The target, an EthD domain-containing protein from Sphingomonas: MMVTMTVLYPYDAEKPFDEAYFTATHVPLLKEVWGDAVTVVSVHHALAGLSGDPAFSTIAQVDFASMEAFQQAMAQPRSAEVQGDVVNYSGVVPQVQLSRKVA

The starting binder, a 119-residue nanobody: EVQLQESGGGLVQAGGSLRLSCAASGRTSSIVGMGWFRQAPGKEREFVAEIFPRDGDTYYADSVKGRFTISRDNAKNTVYLQMNSLKPEDTAVYYCAALVKGGFFYIYWGQGTQVTVSS

Computed backbone of the complex, before any changes:
Amino acid sequence: MMVTMTVLYPYDAEKPFDEAYFTATHVPLLKEVWGDAVTVVSVHHALAGLSGDPAFSTIAQVDFASMEAFQQAMAQPRSAEVQGDVVNYSGVVPQVQLSRKVA
Amino acid sequence: EVQLQESGGGLVQAGGSLRLSCAASGRTSSIVGMGWFRQAPGKEREFVAEIFPRDGDTYYADSVKGRFTISRDNAKNTVYLQMNSLKPEDTAVYYCAALVKGGFFYIYWGQGTQVTVSS
């Protein structure tokens, strides 16, 4: 059963998300550290909100093949390096949730 | 800060059973899941089982599925690992692990308890 870590970056016009750094540096870093545990990385940058500014500027979804794969990834000593890299592309603290894929 | 204390390890014959306990204390409100990893000599620490207290969902490594059962007591800060049909390959230090939220997800570790399964 697949498990998804969803990372939601709140919208803040004064604290833009560095898409170039994220795709060129951060994503390769997380793939290096978490390796075969990660099956899909998808990243969506907001175009609009329904009633104003979007709630989130960027939503990243990281799929793991199983709970075991996710837990092994989080147990990697270098996972702190992935977390610590956030300051290099985001001025906001992301919101994170873990979900099971149902469809 | 989360503190985890394991107990229940020991020596057991193959085919036997053991029950491990782990009590969590400190800032337990940040814990979103609790479980167990194990590490055999010369090997990397590997996932064993996890329970998510919110809905009671449980997950197991394939190597222990059907033999091990993770559960949680009414105090909600203590988890148990019932290990049945033990094999020499289950010999390892067993670590209680708390999955916590803080920026991303990360794991707090207990100090470990030795489980030795003799043939």
């Amino acid at each position: 059963m697949m498990v998804t870590m969803t990372v939601l970056y709140p919208y803040d016009a004064e604290k833009p998300f560095d898409e170039a750094y994220f795709t060129a540096t951060h994503v390769p870093l997380l793939k290096e550290v978490w390796g075969d545990a990660v099956t899909v990385v998808s990243v969506h940058h907001a175009l609009a909100g329904l009633s104003g500014d979007p709630a989130f500027s960027t939503i990243a979804q990281v799929d793991f093949a199983s709970m075991e794969a996710f837990q092994q990834a989080m147990a990697q000593p270098r996972s702190a390096e992935v977390q610590g890299d956030v300051v290099n592309y985001s001025g906001v603290v992301p919101q994170v949730q873990l979900s099971r894929k149902v469809a | 800060e989360v503190q985890l204390q394991e107990s229940g390890g020991g020596l057991v014959q193959a085919g036997g059973s053991l029950r491990l306990s782990c009590a969590a204390s400190g800032r337990t409100s940040s814990i979103v899941g609790m479980g167990w990893f194990r590490q055999a000599p010369g090997k990397e620490r590997e996932f064993v089982a996890e329970i998510f207290p919110r809905d009671g969902d449980t997950y197991y490594a394939d190597s222990v599925k059907g033999r091990f059962t993770i559960s949680r007591d009414n105090a909600k800060n203590t988890v148990y690992l019932q290990m049945n049909s033990l094999k020499p390959e289950d010999t390892a230090v067993y670590y209680c692990a708390a999955l916590v939220k803080g920026g991303f997800f990360y794991i707090y570790w207990g100090q470990g308890t030795q489980v030795t399964v003799s043939s």

Residues are numbered sequentially along each chain, not by an antibody scheme. All structures and binding effects were predicted from computer-generated interfaces, and none was measured.

The site spanned a helical surface and neighboring strands. Binder framework residues F37, R45, F47 and W109 lay against the helical side, around target E68, Q71, Q72 and A75. In CDR2, E50 hydrogen-bonded to target Q71, while F52 and Y59 rested on target M67. CDR3 reached the strands through F104 and F105. Each candidate was made from the baseline, the best design up to that point.

The first candidate, E50R+I107L, was predicted to bind far more weakly than the baseline. Binder E50 had accepted a hydrogen bond from target Q71, and I107 had covered target M74 and A75. Arginine reversed the charge and leucine moved a branch point, but no reliable pose emerged to show which mattered.

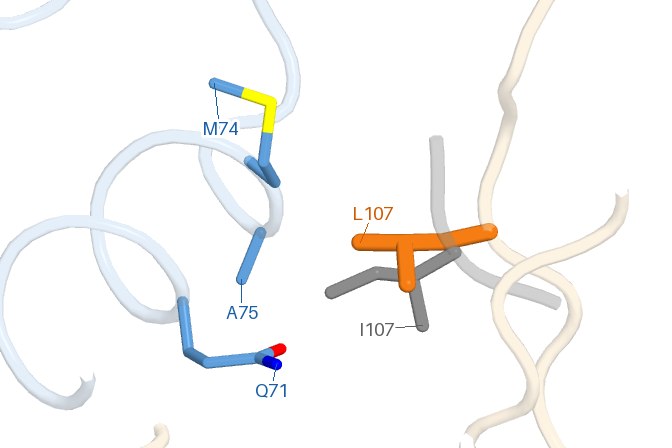
I107L laid onto the earlier pose near target Q71, M74 and A75, with the old side chain gray, the new one orange and target residues blue. Each close-up shows one of several predicted models, with close polar atoms joined by dashes; the text counts only contacts that most of the models share.

Under G102R+I107T, predicted affinity fell sharply. Binder G102 had made no steady contact, though glycine permits loop conformations that arginine disfavors. Threonine put a hydroxyl where I107 had met nonpolar target M74 and A75. The model could not place this candidate with confidence, so both explanations remained conjecture.

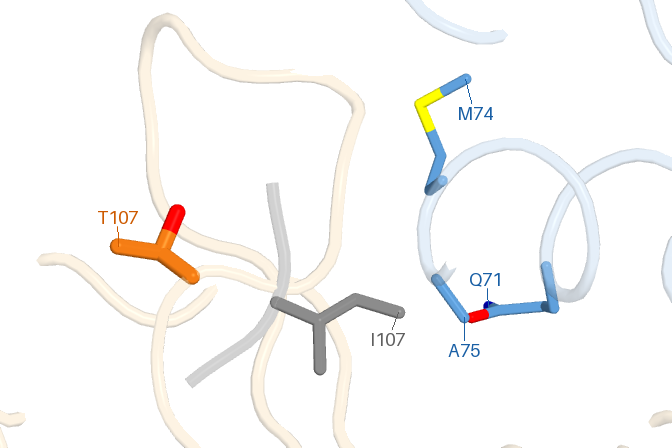
I107T laid onto the earlier pose near target Q71, M74 and A75.

Against the baseline, G103I+F105I lost heavily on predicted affinity. Binder F105 had lain across target M5, F70 and V96 to L98. In a shifted pose, I105 sat on target S79, A80 and Q83, and I103 also met Q83. Binder Y106 gained hydrogen bonds to target Q71 and M74, which apparently could not offset the lost hydrophobic packing.

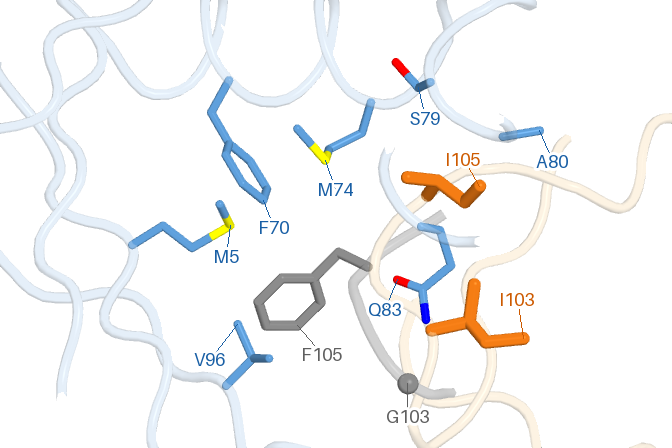
F105I and G103I among target M5, F70, S79, A80, Q83 and V96.

Predicted affinity after F52H+F105Y was greatly reduced, and the pose was uncertain. Both mutations made a ring more polar, one beside target M67 and L98, the other beside target M5, F70 and V96. Burying polar groups without partners is costly, which may have contributed.

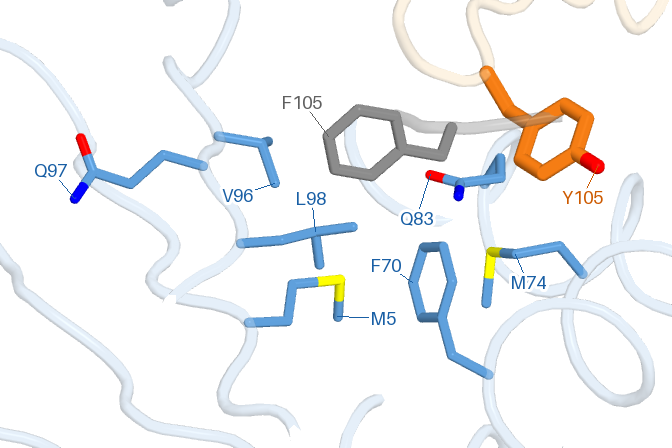
F105Y near target M5, F70, V96 and L98.

The G102W+F105M candidate was likely a looser binder than the baseline, by prediction. Binder W102 found no steady partner. M105 kept target V96 to L98 and gained a backbone hydrogen bond to target Q83, but no longer reached M5 or F70. The bond between binder E50 and target Q71 also disappeared.

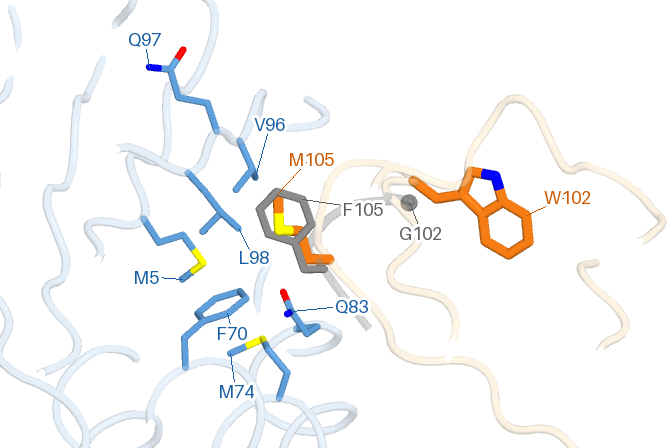
F105M and G102W near target M5, F70, Q83, V96 and L98.

Compared with the baseline, E50Y+F105I was expected to bind much more weakly. Binder Y50 still touched target Q71 but lacked the glutamate's hydrogen bond. I105 again left the strands for target S79, A80 and Q83, and binder F104 lost target V7.

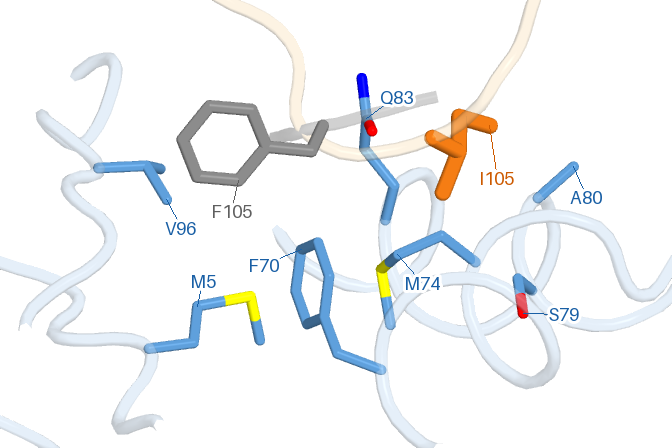
F105I near target M5, F70, S79, A80, Q83 and V96.

With F52P+F104L, computed affinity dropped steeply, and the binder adopted a different pose. Proline gave up the contacts of binder F52 with target M67 and L98. L104 exchanged target V7 and V86 for M5, M74 and a backbone hydrogen bond to Q83.

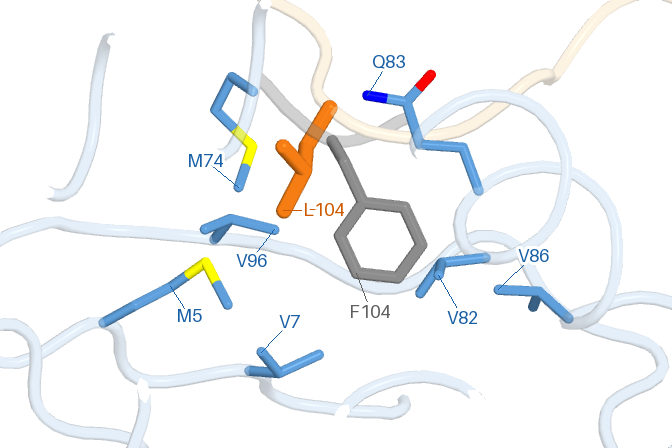
F104L among target M5, V7, M74, Q83, V86 and V96.

F104Y+I107G trailed the baseline widely in predicted affinity. As the pose shifted, binder Y104 reached target M5, W34, M74 and V82, while G107 had no side chain to cover target M74 and A75. Binder L99 and F105 both lost target F70, and F52 lost target L98. New contacts at one position thus came with losses elsewhere.

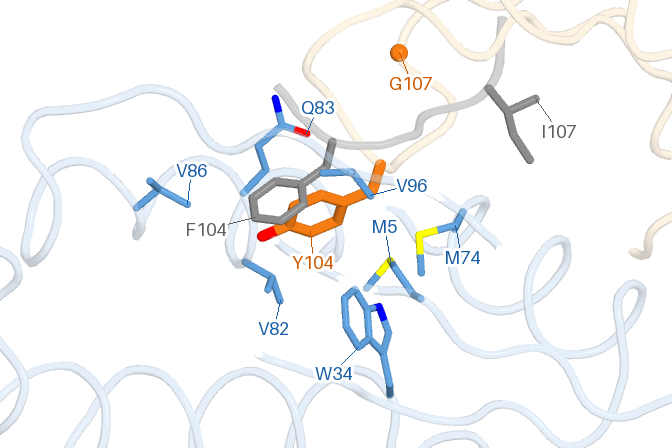
F104Y and I107G, with target M5, W34, M74, V82, Q83 and V96.

After F104L+Y106I, predicted affinity was essentially unchanged, and the baseline was retained. Binder L104 kept target V7, Q83 and V86 and traded V96 for V82, while position 106 only grazed target Q83 before and after. Leucine therefore seemed tolerable at 104, pointing to proline as the likelier liability in F52P+F104L.

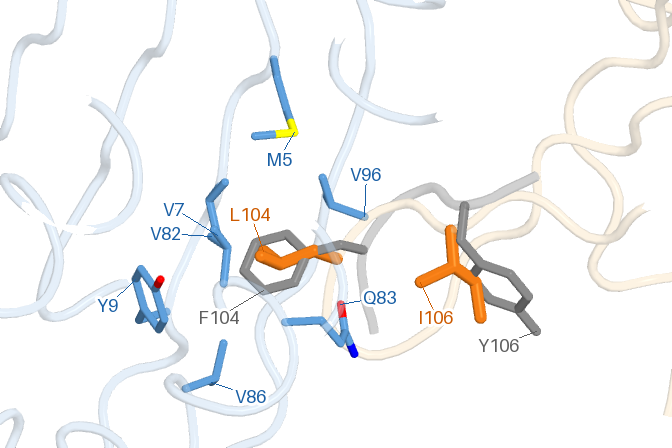
F104L and Y106I near target V7, V82, Q83, V86 and V96.

The prediction for F52L+G102K was a far looser binder, with no dependable pose. Leucine kept binder position 52 hydrophobic but removed the flat ring that had spanned target M67 and L98. Lysine added charge and restricted the backbone at 102. Their effects could not be separated.

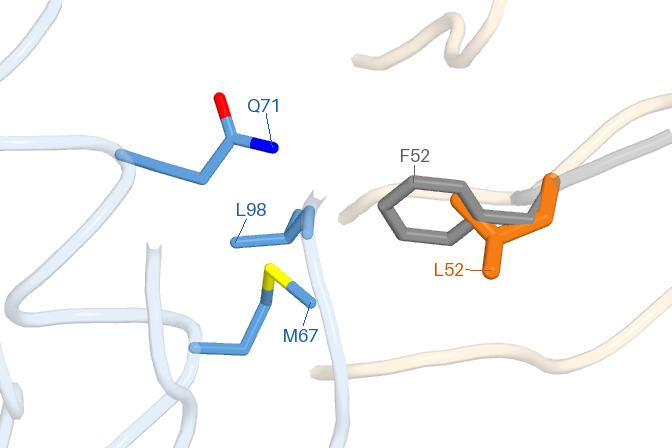
F52L laid onto the earlier pose near target M67, Q71 and L98.

Relative to the baseline, E50D+I107V was modelled as binding much more weakly. Each mutation shortened a side chain by one carbon and preserved its chemistry. Aspartate may have fallen short of target Q71, or valine of target M74 and A75, but the pose was too uncertain to tell.

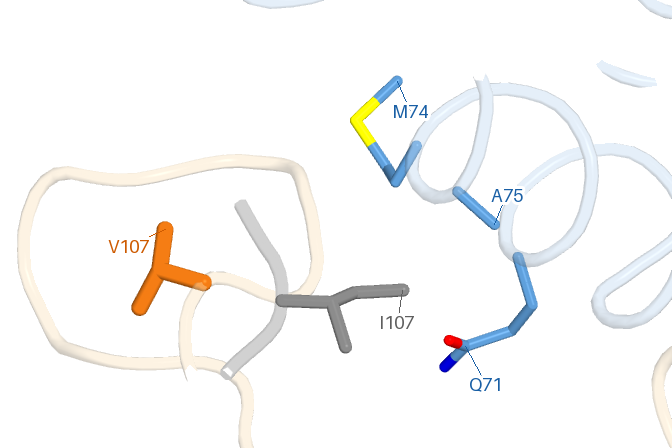
I107V laid onto the earlier pose near target Q71, M74 and A75.

Under G102D+I107T, predicted affinity declined. The binder settled differently, with T107 against target V93 instead of M74 and A75, and D102 without a steady contact. Since the loss was smaller than with G102R+I107T, aspartate appeared less harmful than arginine at 102.

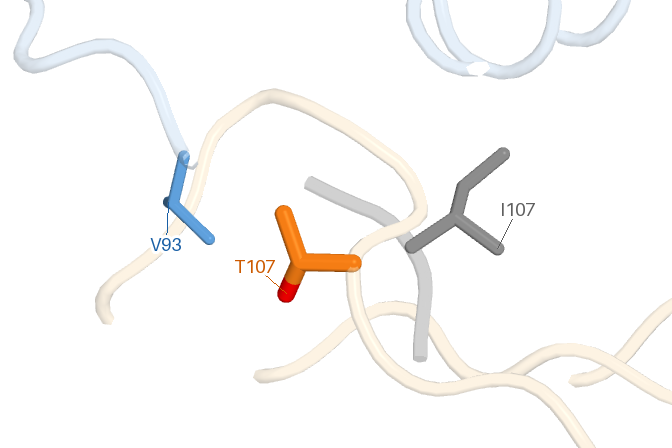
I107T near target V93, with the old binder laid onto the new pose.

G33S+G103I beat the baseline on predicted affinity, and both mutations were carried forward. Binder S33, in CDR1, brushed target Q71, and I103 packed against target V93, where glycine had offered little to the nearby surface. Binder F105 gained target M74 and Q83, although F47, F52 and L99 each lost a partner. Replacing glycines may have steadied the loops. The result also cast suspicion on F105I in the earlier G103I+F105I pair.

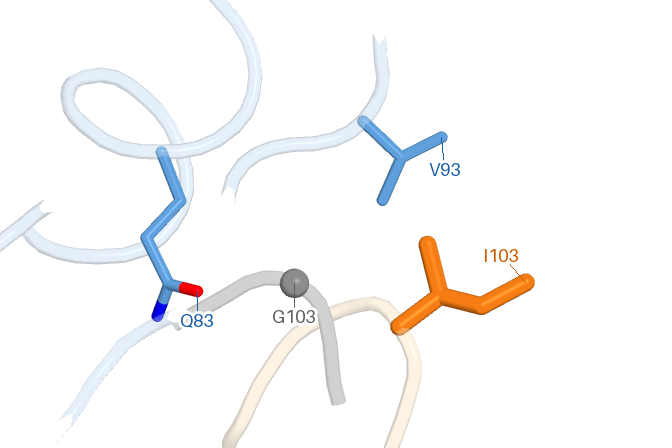
G103I near target Q83 and V93.

Predicted affinity after F52W+I107A was improved, making this the new baseline. The larger ring of binder W52 kept target M67 and recovered L98, while A107 gave up target M74 and A75. The pose shifted: binder F104 reached target M5 and W34, G102 formed a backbone hydrogen bond to target Q83, and I103 left target V93. Tryptophan plausibly covered its hydrophobic patch better, and alanine may have made room for CDR3, but neither was tested alone.

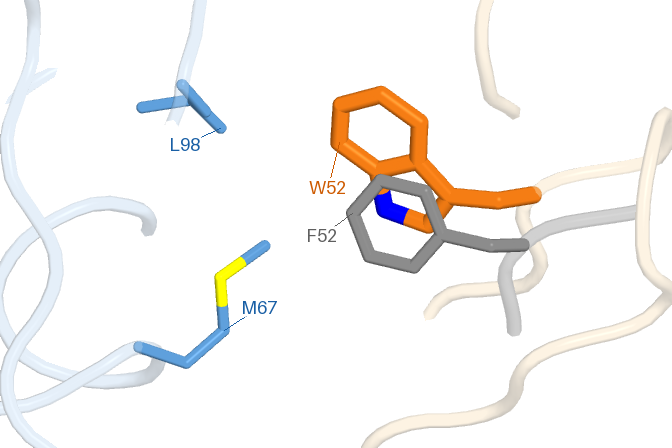
F52W beside target M67 and L98.

E50R+W52Y was computed to bind far more loosely than this baseline. Binder R50 lay against target Q71 without the hydrogen bond, and the smaller, more polar Y52 lost target M67 and scarcely reached L98. Binder F37 and Y106 also lost their packing against target Q71.

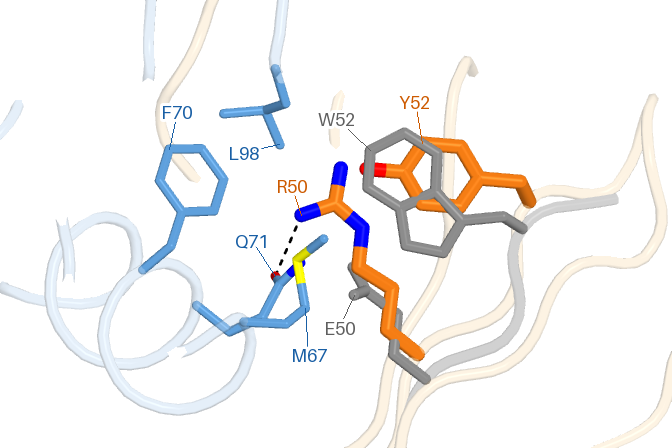
E50R and W52Y near target M67, F70, Q71 and L98.

Set beside the baseline, I103L+Y106F was predicted to bind much more weakly. Binder Y106 by now lay on target Q71, M74 and A75, with a backbone hydrogen bond to M74. Phenylalanine preserved all of this, and L103 packed on target Q83. Binder F104 and F105 both lost target M74, but the contacts hardly explained so large a decline.

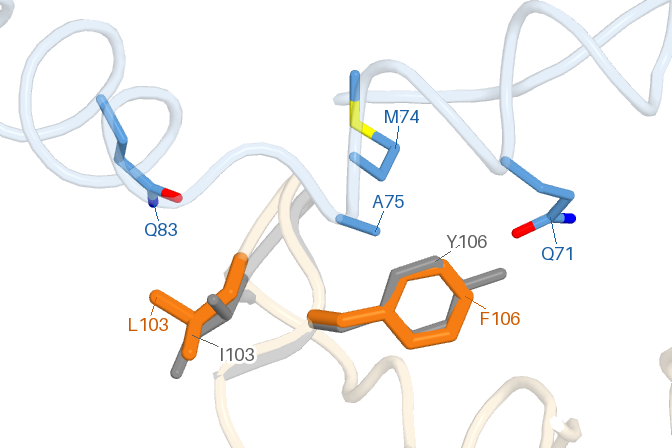
Y106F and I103L near target Q71, M74, A75 and Q83.

With K101E+I103Y, predicted affinity rose, and both mutations entered the baseline. Binder position 101 made no steady contact, position 103 still only skimmed target Q83, and F104 lost target V96. The contacts did not account for the gain. The target carries more acidic than basic residues, so simple charge attraction was also an unlikely explanation.

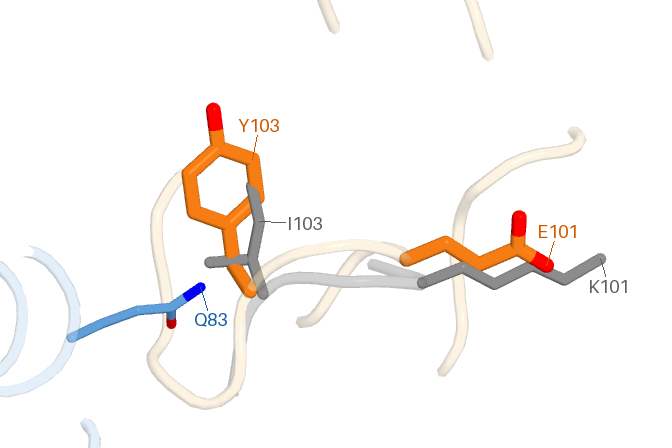
I103Y and K101E, with target Q83.

Against that baseline, F105I+Y106H lost by a wide margin in predicted affinity and gave no trustworthy pose. Binder F105 had covered target M74, S79, A80 and Q83, next to Y106 on target Q71, M74 and A75. Substituting a branched side chain and a smaller, polar ring probably disrupted this continuous aromatic cover.

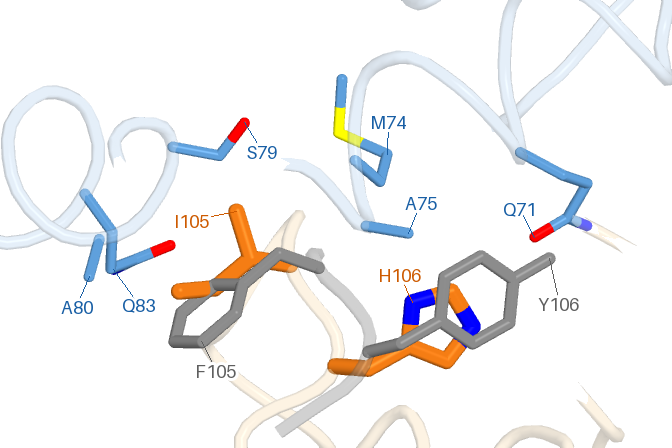
F105I and Y106H near target Q71, M74, A75, S79, A80 and Q83.

The best design overall carried G33S+F52W+K101E+G103Y+I107A. It was predicted to bind far better than the starting nanobody, and its interface was modelled with confidence.

Its sequence: EVQLQESGGGLVQAGGSLRLSCAASGRTSSIVSMGWFRQAPGKEREFVAEIWPRDGDTYYADSVKGRFTISRDNAKNTVYLQMNSLKPEDTAVYYCAALVEGYFFYAYWGQGTQVTVSS

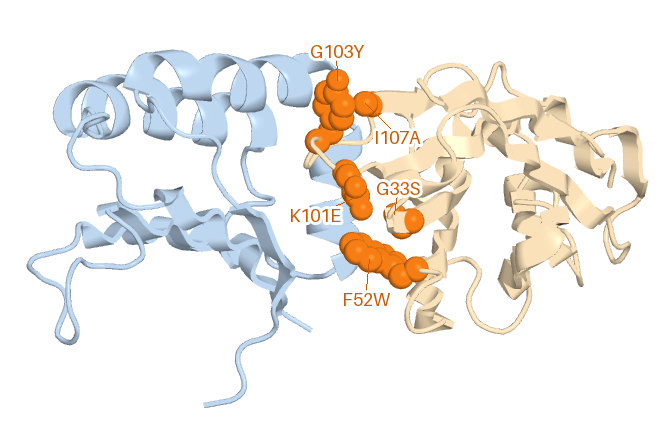
The final complex, with the target pale blue, the binder pale orange and side chains that differ from the start as orange spheres.

For this target, the predictions favored aromatic cover of the helical surface and adjoining strands, supported by hydrogen bonds. Binder F104 reached target M5, W34, M74 and V82, F105 covered target M74 and S79 to Q83, and Y106 lay on target Q71, M74 and A75. Backbone hydrogen bonds joined binder G102 and F104 to target Q83, and Y106 to target M74. Binder position 52 did best with a large, mostly nonpolar ring over target M67 and L98, and position 50 with a glutamate bonded to target Q71. Framework F37, R45, F47 and W109 held the region around target Q71, Q72 and A75.

The predictions argued against replacing binder E50, G102 or F105, and against smaller or more polar residues at 52, although every such mutation was tried with a partner. Leucine at 104 and isoleucine at 106 were tolerated only as tested together in the starting pose. Positions 33, 101, 103 and 107 offered room for change, but what suited them appeared to depend on the accompanying mutation and on how CDR3 settled against the target.